Designing a minibinder against an archaeal ADP-ribose pyrophosphatase

The surface this binder covers is a stretch of β-sheet with several hydrophobic side chains, bordered by a loop that carries a tryptophan and some glutamates. It belongs to an archaeal ADP-ribose pyrophosphatase, and the binder is a helical protein of 94 residues. All the structures and outcomes here are model predictions, and none comes from an experiment.

Target sequence: MKLRDFQIQEINAGLVVKNSKGQYLMLERHNGLWEFPGGSIEWGEEPQVAAERECEEESGIRASTEKFLCITSATYEKEGKQKHAIYIFYFAKADGDIRPSHEHRQAKWFNLSELEYLKLALNSEQVLRHL

Starting binder: QKSSLKFDFSDDDDGDVDQVLKNLSKFMRQFQEQSPDGELSQETMEQFMRLFNQMIKAAKRDGESPEQIQLFGLVFFYYYQRLMQYRQQQREKQ

Predicted structure:
């Protein structure tokens, strides 16, 4: 019988950014999966602030949260261990020229209808139900 | 009036989910400032549990689905784990 090590927990904030053309900001990971901007909530940091900070760091887009959107949760396996990530997602409107960081291969604005054809990270895939 | 811990959330009993999440962040900051050794008093745990109860009530008032309400509970569990990790780290510095 094999015992599997469980538990790496991540608590993150993410931002769904829609521009004035109705397009959504997406970032492509180096492994080819697309995701909404986001990352770790720092100690004592408001989740809204974390979402805005990560969005600017990863894409150059400065956006202010307008509302809570949803919470997502996903489990994935890495190096034989179960990892569990939870995201607190917010919605924002913003325009701007994207300036991607090294953390991603690229960043683009997509029409809503295009999102269903992207290969999405698990937490970002769940966001589509709330759009 | 005199307390060893000063967590100020009283004005937000009727707050929405966004306000409770902000209060949770404020609690984390105030905890670090007021409990540098990371120890969790009974009073501190009671305050944390009040925030949890406020969150569940706010999510229900906002009409969140049962699945989303369960995920709010998981959010609080993860914050509780952060408190435990902080305490362990402070104990290891001794």
């Amino acid at each position: 019988m094999k015992l599997r090590d469980f538990q790496i927990q991540e608590i993150n904030a993410g931002l769904v950014v829609k521009n004035s053309k109705g397009q959504y900001l997406m970032l492509e990971r180096h492994n080819g999966l697309w995701e909404f901007p986001g990352g770790s909530i720092e100690w004592g940091e408001e989740p809204q602030v974390a979402a805005e900070r990560e969005c600017e760091e990863e894409s150059g887009i400065r956006a202010s949260t307008e509302k809570f959107l949803c919470i997502t949760s996903a489990t994935y396996e890495k190096e034989g261990k179960q990892k569990h990530a939870i995201y607190i997602f917010y919605f924002a409107k913003a325009d701007g020229d994207i300036r991607p960081s090294h953390e991603h291969r690229q960043a683009k604005w997509f029409n809503l209808s295009e999102l269903e054809y992207l290969k999405l990270a698990l937490n970002s895939e769940q966001v589509l139900r709330h759009l | 009036q005199k307390s060893s811990l000063k967590f100020d959330f009283s004005d937000d009993d009727d707050g929405d989910v966004d306000q409770v999440l902000k209060n949770l962040s404020k609690f984390m900051r105030q905890f670090q400032e007021q409990s540098p050794d990371g120890e969790l008093s009974q009073e501190t745990m009671e305050q944390f549990m009040r925030l949890f109860n406020q969150m569940i009530k706010a999510a229900k008032r906002d009409g969140e689905s049962p699945e989303q309400i369960q995920l709010f509970g998981l959010v609080f569990f993860y914050y509780y784990q952060r408190l435990m990790q902080y305490r362990q780290q402070q104990r290891e510095k001794q």

The binder's first and third helices lie across the target's strand residues I11, F68, I71, H84, I86 and I88, and around its loop residue W43. Each mutant is built on the running best, initially this starting design, and compared with it. Mutations always refer to the binder.

1. What happens with D18→N, K22→R and Y86→R? The backbone of D18 hydrogen-bonds to target Q48, K22 lies against target E46 and Q48, and Y86 rests on target W43. The mutant is inferior by the score. R22 keeps E46 and R86 keeps W43, but N18 only grazes target K67, F68 and Y90. Losing hold of Q48 may outweigh a new hydrogen bond from binder Q32 to W43.

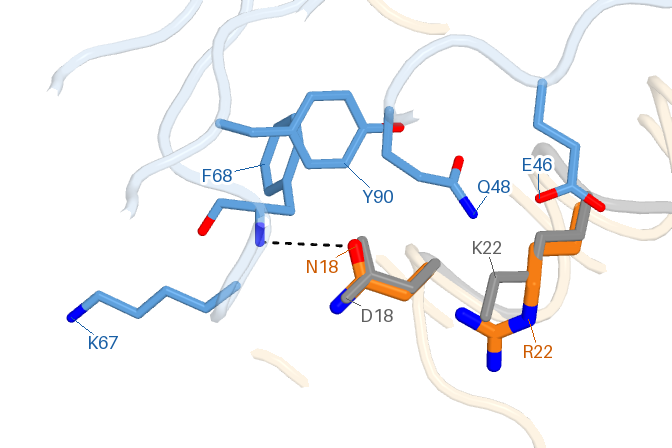
D18→N and K22→R near target E46, Q48 and F68, with old side chains gray, new ones orange and target residues blue. The close-ups each come from a single predicted structure, whose polar contacts are dashed; some don't hold up in repeat predictions, and the text doesn't count them.

2. How does the binder take F31→W, E64→Y and L83→E? F31 just brushes target W43, loop residue E64 just brushes target F68, and L83 packs against W43. The combination is predicted to be very harmful. The model cannot place the binder reliably, so there are no new contacts to read. A carboxylate may be a poor substitute for leucine against the tryptophan, though extra bulk at 31 could also matter.

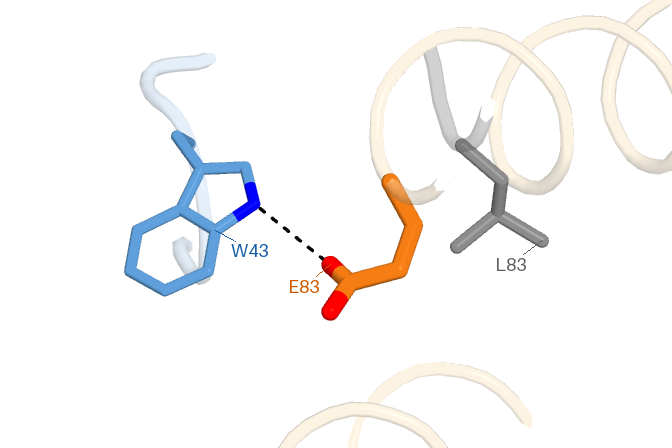
L83→E beside target W43.

3. What about the more hydrophobic D18→V, K22→Y and Q68→I? D18 and K22 both meet target Q48, with K22 also on E46. Binder Q68 touches target C70, I71 and H130 and hydrogen-bonds to the I71 backbone. This mutant is predicted to bind far more weakly, and its position on the target is uncertain. Perhaps these partly polar surroundings need polar partners, but the cause cannot be pinned to one mutation.

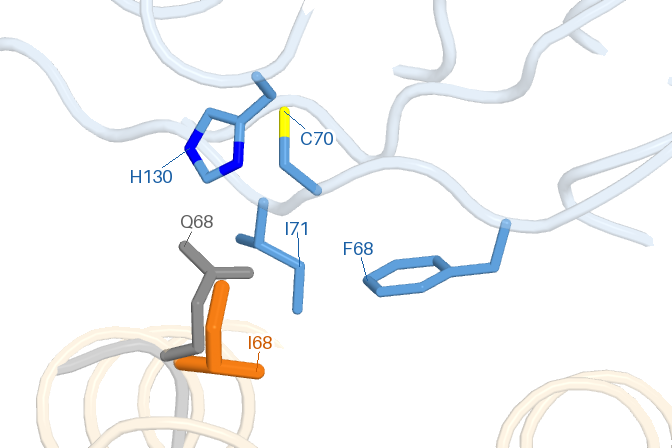
Q68→I, overlaid on the running best's pose, with target F68, C70, I71 and H130.

4. What do Q32→R, M45→L and E64→Y do together? Q32 lies on target W43, M45 in the second helix has no lasting target contact, and E64 skims target F68. The mutant is superior by the score and becomes the running best. R32 stays on W43, L45 stays off the target, and Y64 still only skims F68. Binder D18 trades its bond to target Q48 for a bond to Y90 and packing on F68 and Y90, while binder Q68 loses target C70 and its bond to I71. Arginine can stack favorably on tryptophan, which may help, but the contacts give no clear explanation.

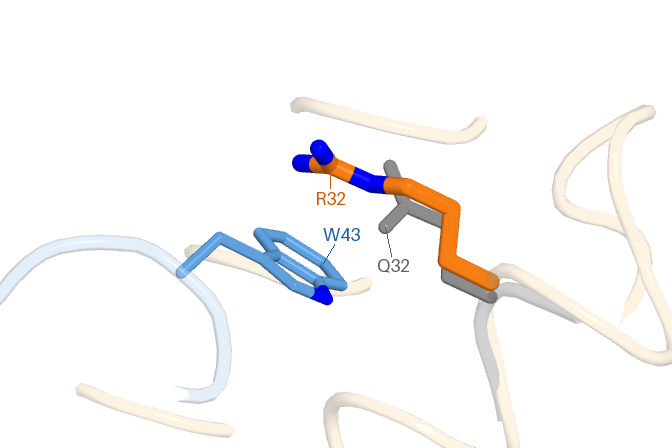
Q32→R beside target W43.

5. Where do L21→N, L74→W and Y78→Q lead? L21 sits against target P47 and I88, and L74 against I86. Y78 spans target Q9, E10, I11, H84 and I86, with a hydrogen bond to H84. By the score the result is far inferior, and no dependable binding mode emerges. Asparagine at 21 plausibly spoils a hydrophobic contact, and tryptophan may be too large for position 74.

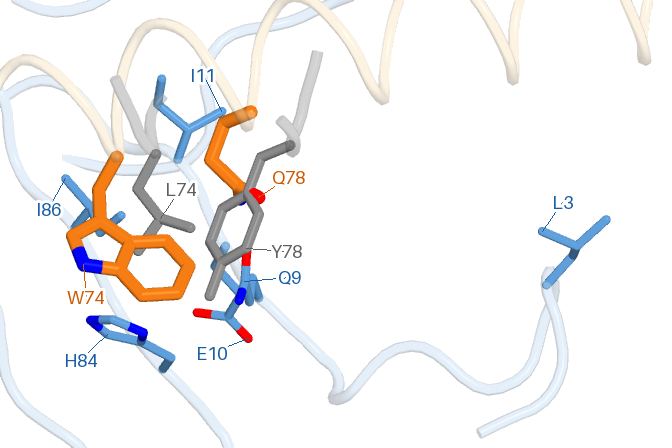
Y78→Q and L74→W near target Q9, I11, H84 and I86.

6. What follows from K26→R, R32→K and F72→E? K26 makes no regular contact with the target, R32 lies on target W43, and F72 covers target F68 and I71. Binding is predicted to be much weaker. The binder shifts, and although K32 keeps W43, neither R26 nor E72 holds on to the target. Binder D18 also loses packing on target F68 and Y90, and binder R29 on G44. The likeliest culprit is the charge at 72, facing a hydrophobic patch.

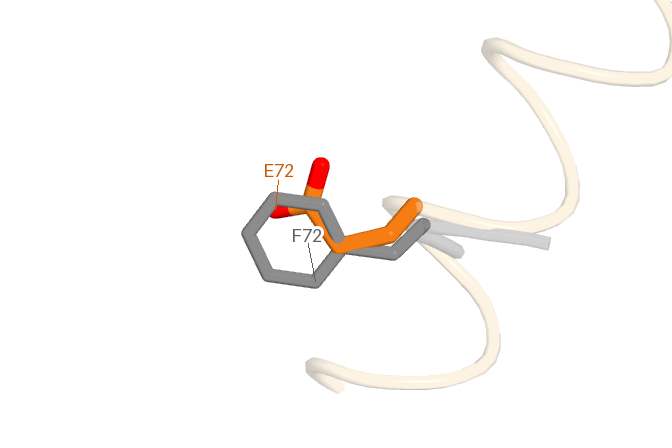
F72→E with the two binders overlaid, and no target residue near enough to draw.

7. How do the smaller side chains of S25→A, F72→M and Y78→A fare? S25 hydrogen-bonds to the backbone of target E45 and touches E46, F72 covers target F68 and I71, and Y78 stretches from target Q9 and I11 to H84 and I86. The mutant is predicted to bind more tightly, and all three mutations pass into the running best. A25 keeps E46, M72 keeps F68, and A78 keeps only I11. Binder L21 and Y64 now pack on target F68, and binder E67 forms a salt bridge with target R129, while binder D18 and L71 give up some packing. Less bulk may let the helices settle better, and alanine favors helix formation, but no single mutation can claim the gain.

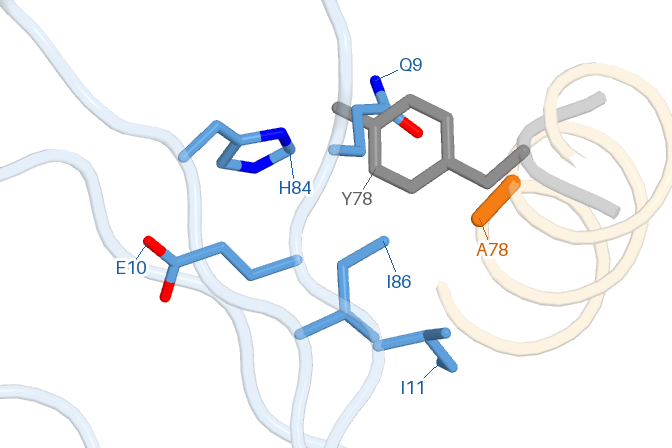
Y78→A near target Q9, E10, I11, H84 and I86.

8. What comes of A25→M, M28→Y and L83→R? A25 touches target E46, while M28 and L83 both pack on target W43, to which the M28 backbone also hydrogen-bonds. These mutations are predicted to be severely harmful, leaving the model unsure where the binder sits. All three side chains grow, so crowding against the W43 loop is a reasonable guess.

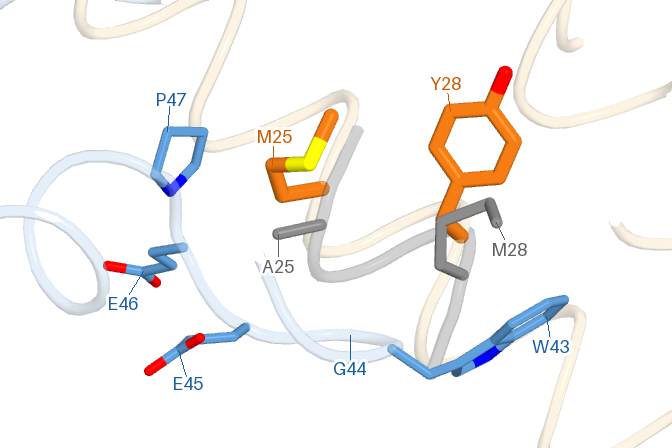
A25→M and M28→Y, overlaid on the running best's pose, along the target stretch from W43 to P47.

9. Do T44→V, L74→Q and F77→G make a difference? Neither T44 nor F77 has a persistent target contact, whereas L74 rests on target H84 and I86. The set is predicted to be harmless but no better, so the running best stands. Q74 hydrogen-bonds to target S73 and H84, G77 grazes target Q9, and V44 stays clear. Position 74 seems to face a spot where hydrogen bonds can stand in for hydrophobic packing.

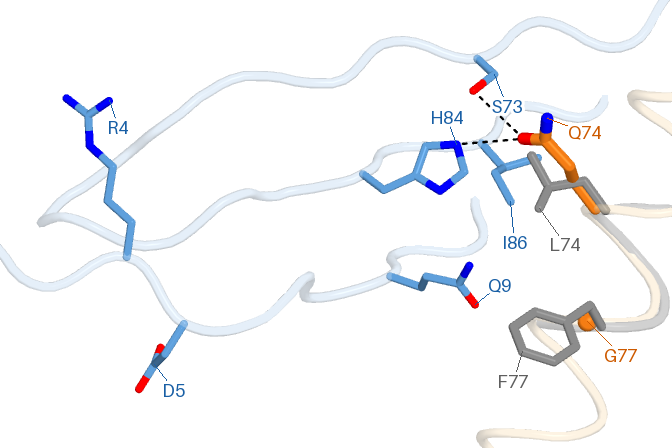
L74→Q and F77→G near target Q9, S73, H84 and I86.

10. And R29→L, M72→Y and Q85→V? R29 lies on target G44 and hydrogen-bonds to its backbone, M72 meets target F68, and Q85 has no stable partner on the target. This mutant is predicted to bind more weakly. L29 still touches G44 but cannot make the side-chain bond, Y72 contacts I71 instead of F68, and V85 reaches target L3. Binder L21 and Q81 gain contacts, but binder E67 loses its salt bridge and binder Q68 leaves target C70 and H130. The missing G44 bond and a repositioned third helix may both contribute.

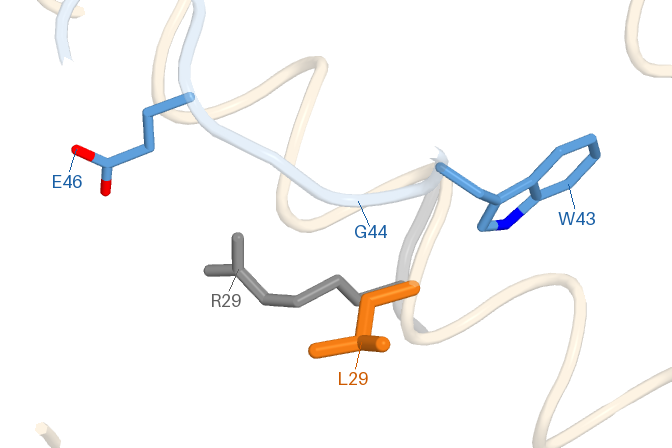
R29→L near target W43, G44 and E46.

11. What is the effect of L21→Y, R82→A and Y86→L? L21 packs on target F68 and I88, and Y86 on target W43. R82 lies along target I11 and W43 and hydrogen-bonds to the backbone of I41. The mutant is far inferior by the score. Y21 keeps I88 but swaps F68 for P47, and A82 and L86 touch only W43. Alanine cannot replace the arginine's reach or its bond, which probably accounts for part of the drop.

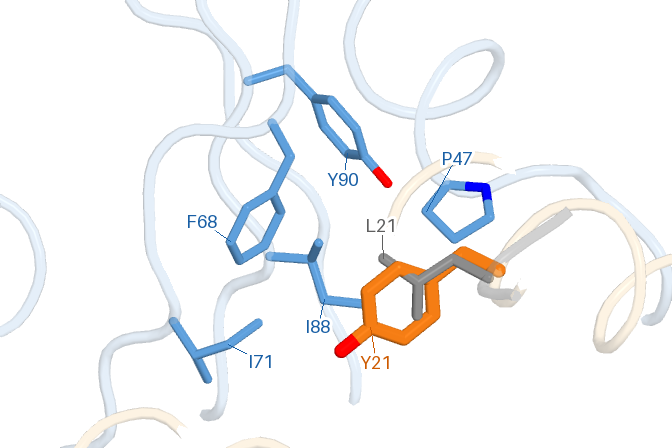
L21→Y among target P47, F68, I71, I88 and Y90.

12. How much do Y64→F, E67→Q and F77→V matter? Y64 packs on target F68, E67 pairs with target R129, and F77 has no firm target contact. Predicted binding is about the same, and the running best is kept. F64 stays on F68, Q67 and V77 make no lasting contact, and binder L21 adds target P47. Both the salt bridge and the tyrosine hydroxyl appear dispensable, at least in this combination.

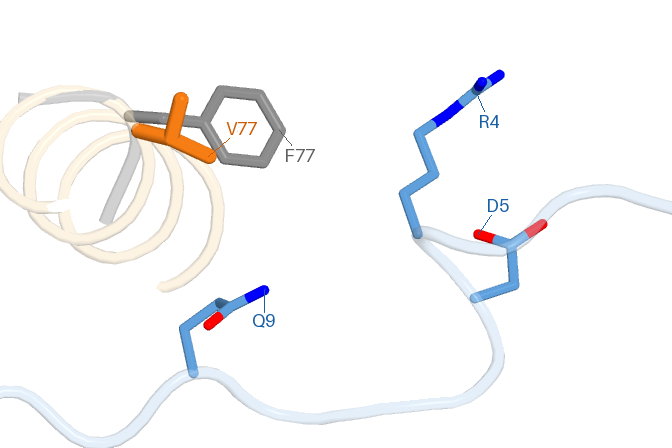
F77→V near target R4, D5 and Q9.

13. What if the mutations are F31→N, F77→H and L83→Q? F31 lightly touches target W43, F77 is largely clear of the target, and L83 packs on W43. Together they are predicted to do great harm. Q83 still meets W43 and H77 brushes target Q9, but N31 loses contact and the backbone of binder M28 no longer bonds to W43. Since position 77 has already tolerated two replacements, suspicion falls on the polar residues at 31 and 83, which may loosen the pocket around the tryptophan.

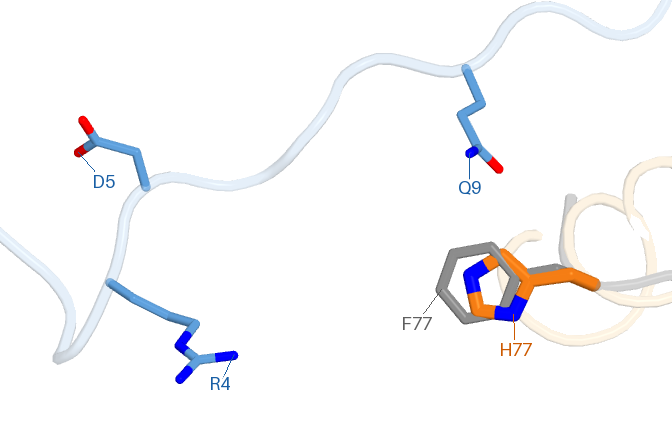
F77→H near target R4, D5 and Q9.

14. How does the design respond to V17→E, F77→Y and R82→Q? V17 sits on target F68, F77 has no settled contact, and R82 touches target I11 and W43 while bonding to the I41 backbone. Much weaker binding is predicted, with no trustworthy arrangement of the complex. Glutamate puts a charge beside F68, and glutamine may be too short to reach I41, so either could be responsible.

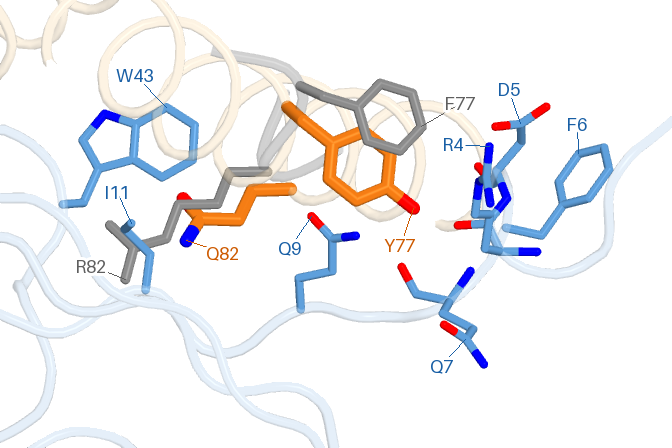
F77→Y and R82→Q, overlaid on the running best's pose, near target Q9, I11 and W43.

15. What happens on making L21→I, M28→F and Q81→R? L21 bridges target F68 and I88, M28 has both packing and a backbone bond with target W43, and Q81 skims target F6, Q7 and I8. By the score, this mutant is greatly inferior. R81 gains a bond to the I8 backbone and binder D18 gains F68, but I21 loses I88 and F28 loses the bond to W43. Binder K22, R29 and L74 also shed contacts. This suggests that shape matters at 21 and 28, beyond simply being hydrophobic.

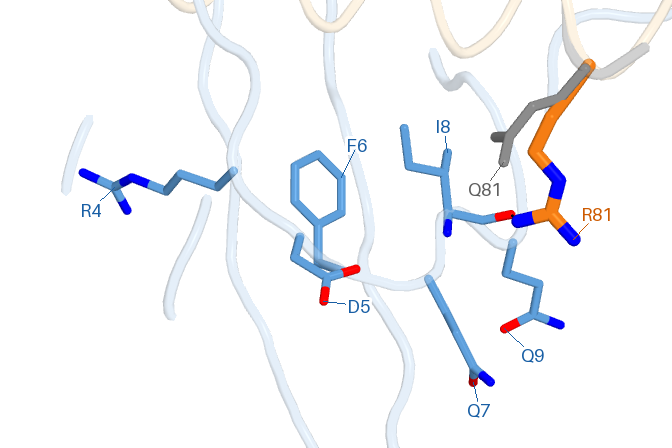
Q81→R beside the target stretch from R4 to Q9.

16. What of V17→H, F31→D and Y86→M? V17 rests on target F68, while F31 touches target W43 lightly and Y86 packs against it. The mutant is predicted to bind far more weakly. H17 and M86 keep their partners and binder Q81 bonds to the backbone of target Q9, but D31 loses W43 and binder L21 comes off F68. Histidine may disturb the F68 cluster, and F31 may support the binder's own fold more than its slight target contact suggests.

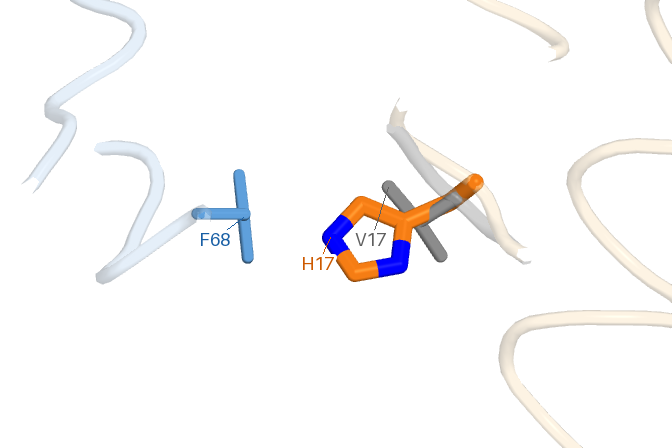
V17→H beside target F68.

The overall best is mutant 7, which carries S25→A, Q32→R, M45→L, E64→Y, F72→M and Y78→A. It is superior to the starting design by the score, and its interface is predicted with confidence.

Final binder: QKSSLKFDFSDDDDGDVDQVLKNLAKFMRQFREQSPDGELSQETLEQFMRLFNQMIKAAKRDGYSPEQIQLMGLVFFAYYQRLMQYRQQQREKQ

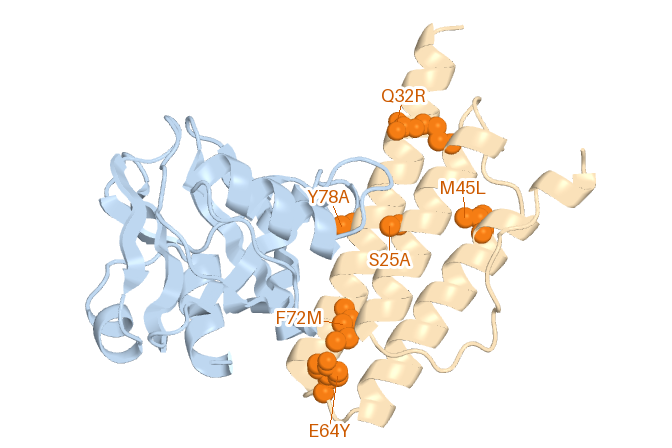
The final complex, with the target pale blue, the binder pale orange and the side chains that differ from the start as orange spheres.

What does this target want? Every mutant combines several changes, so the lessons are inferences, but the predictions favor two well-packed regions. On the sheet, binder V17, L21, Y64, L71, M72 and V75 cover target F68, I71 and I88. Hydrophobic side chains of modest size suit this patch, with an aromatic ring at 64. Around target W43, the predictions favor M28, F31, R32, L83 and Y86, with arginines at 29 and 82 to bond to the backbones of target G44 and I41. Alanine serves at 25 and 78, position 74 accepts leucine or glutamine, and position 77 and the salt bridge from 67 leave some freedom.

The predictions argue against charged or polar residues at 17, 31, 72 and 83, against shortening R82, against aromatic rings at 28, and against replacing L21, even with isoleucine.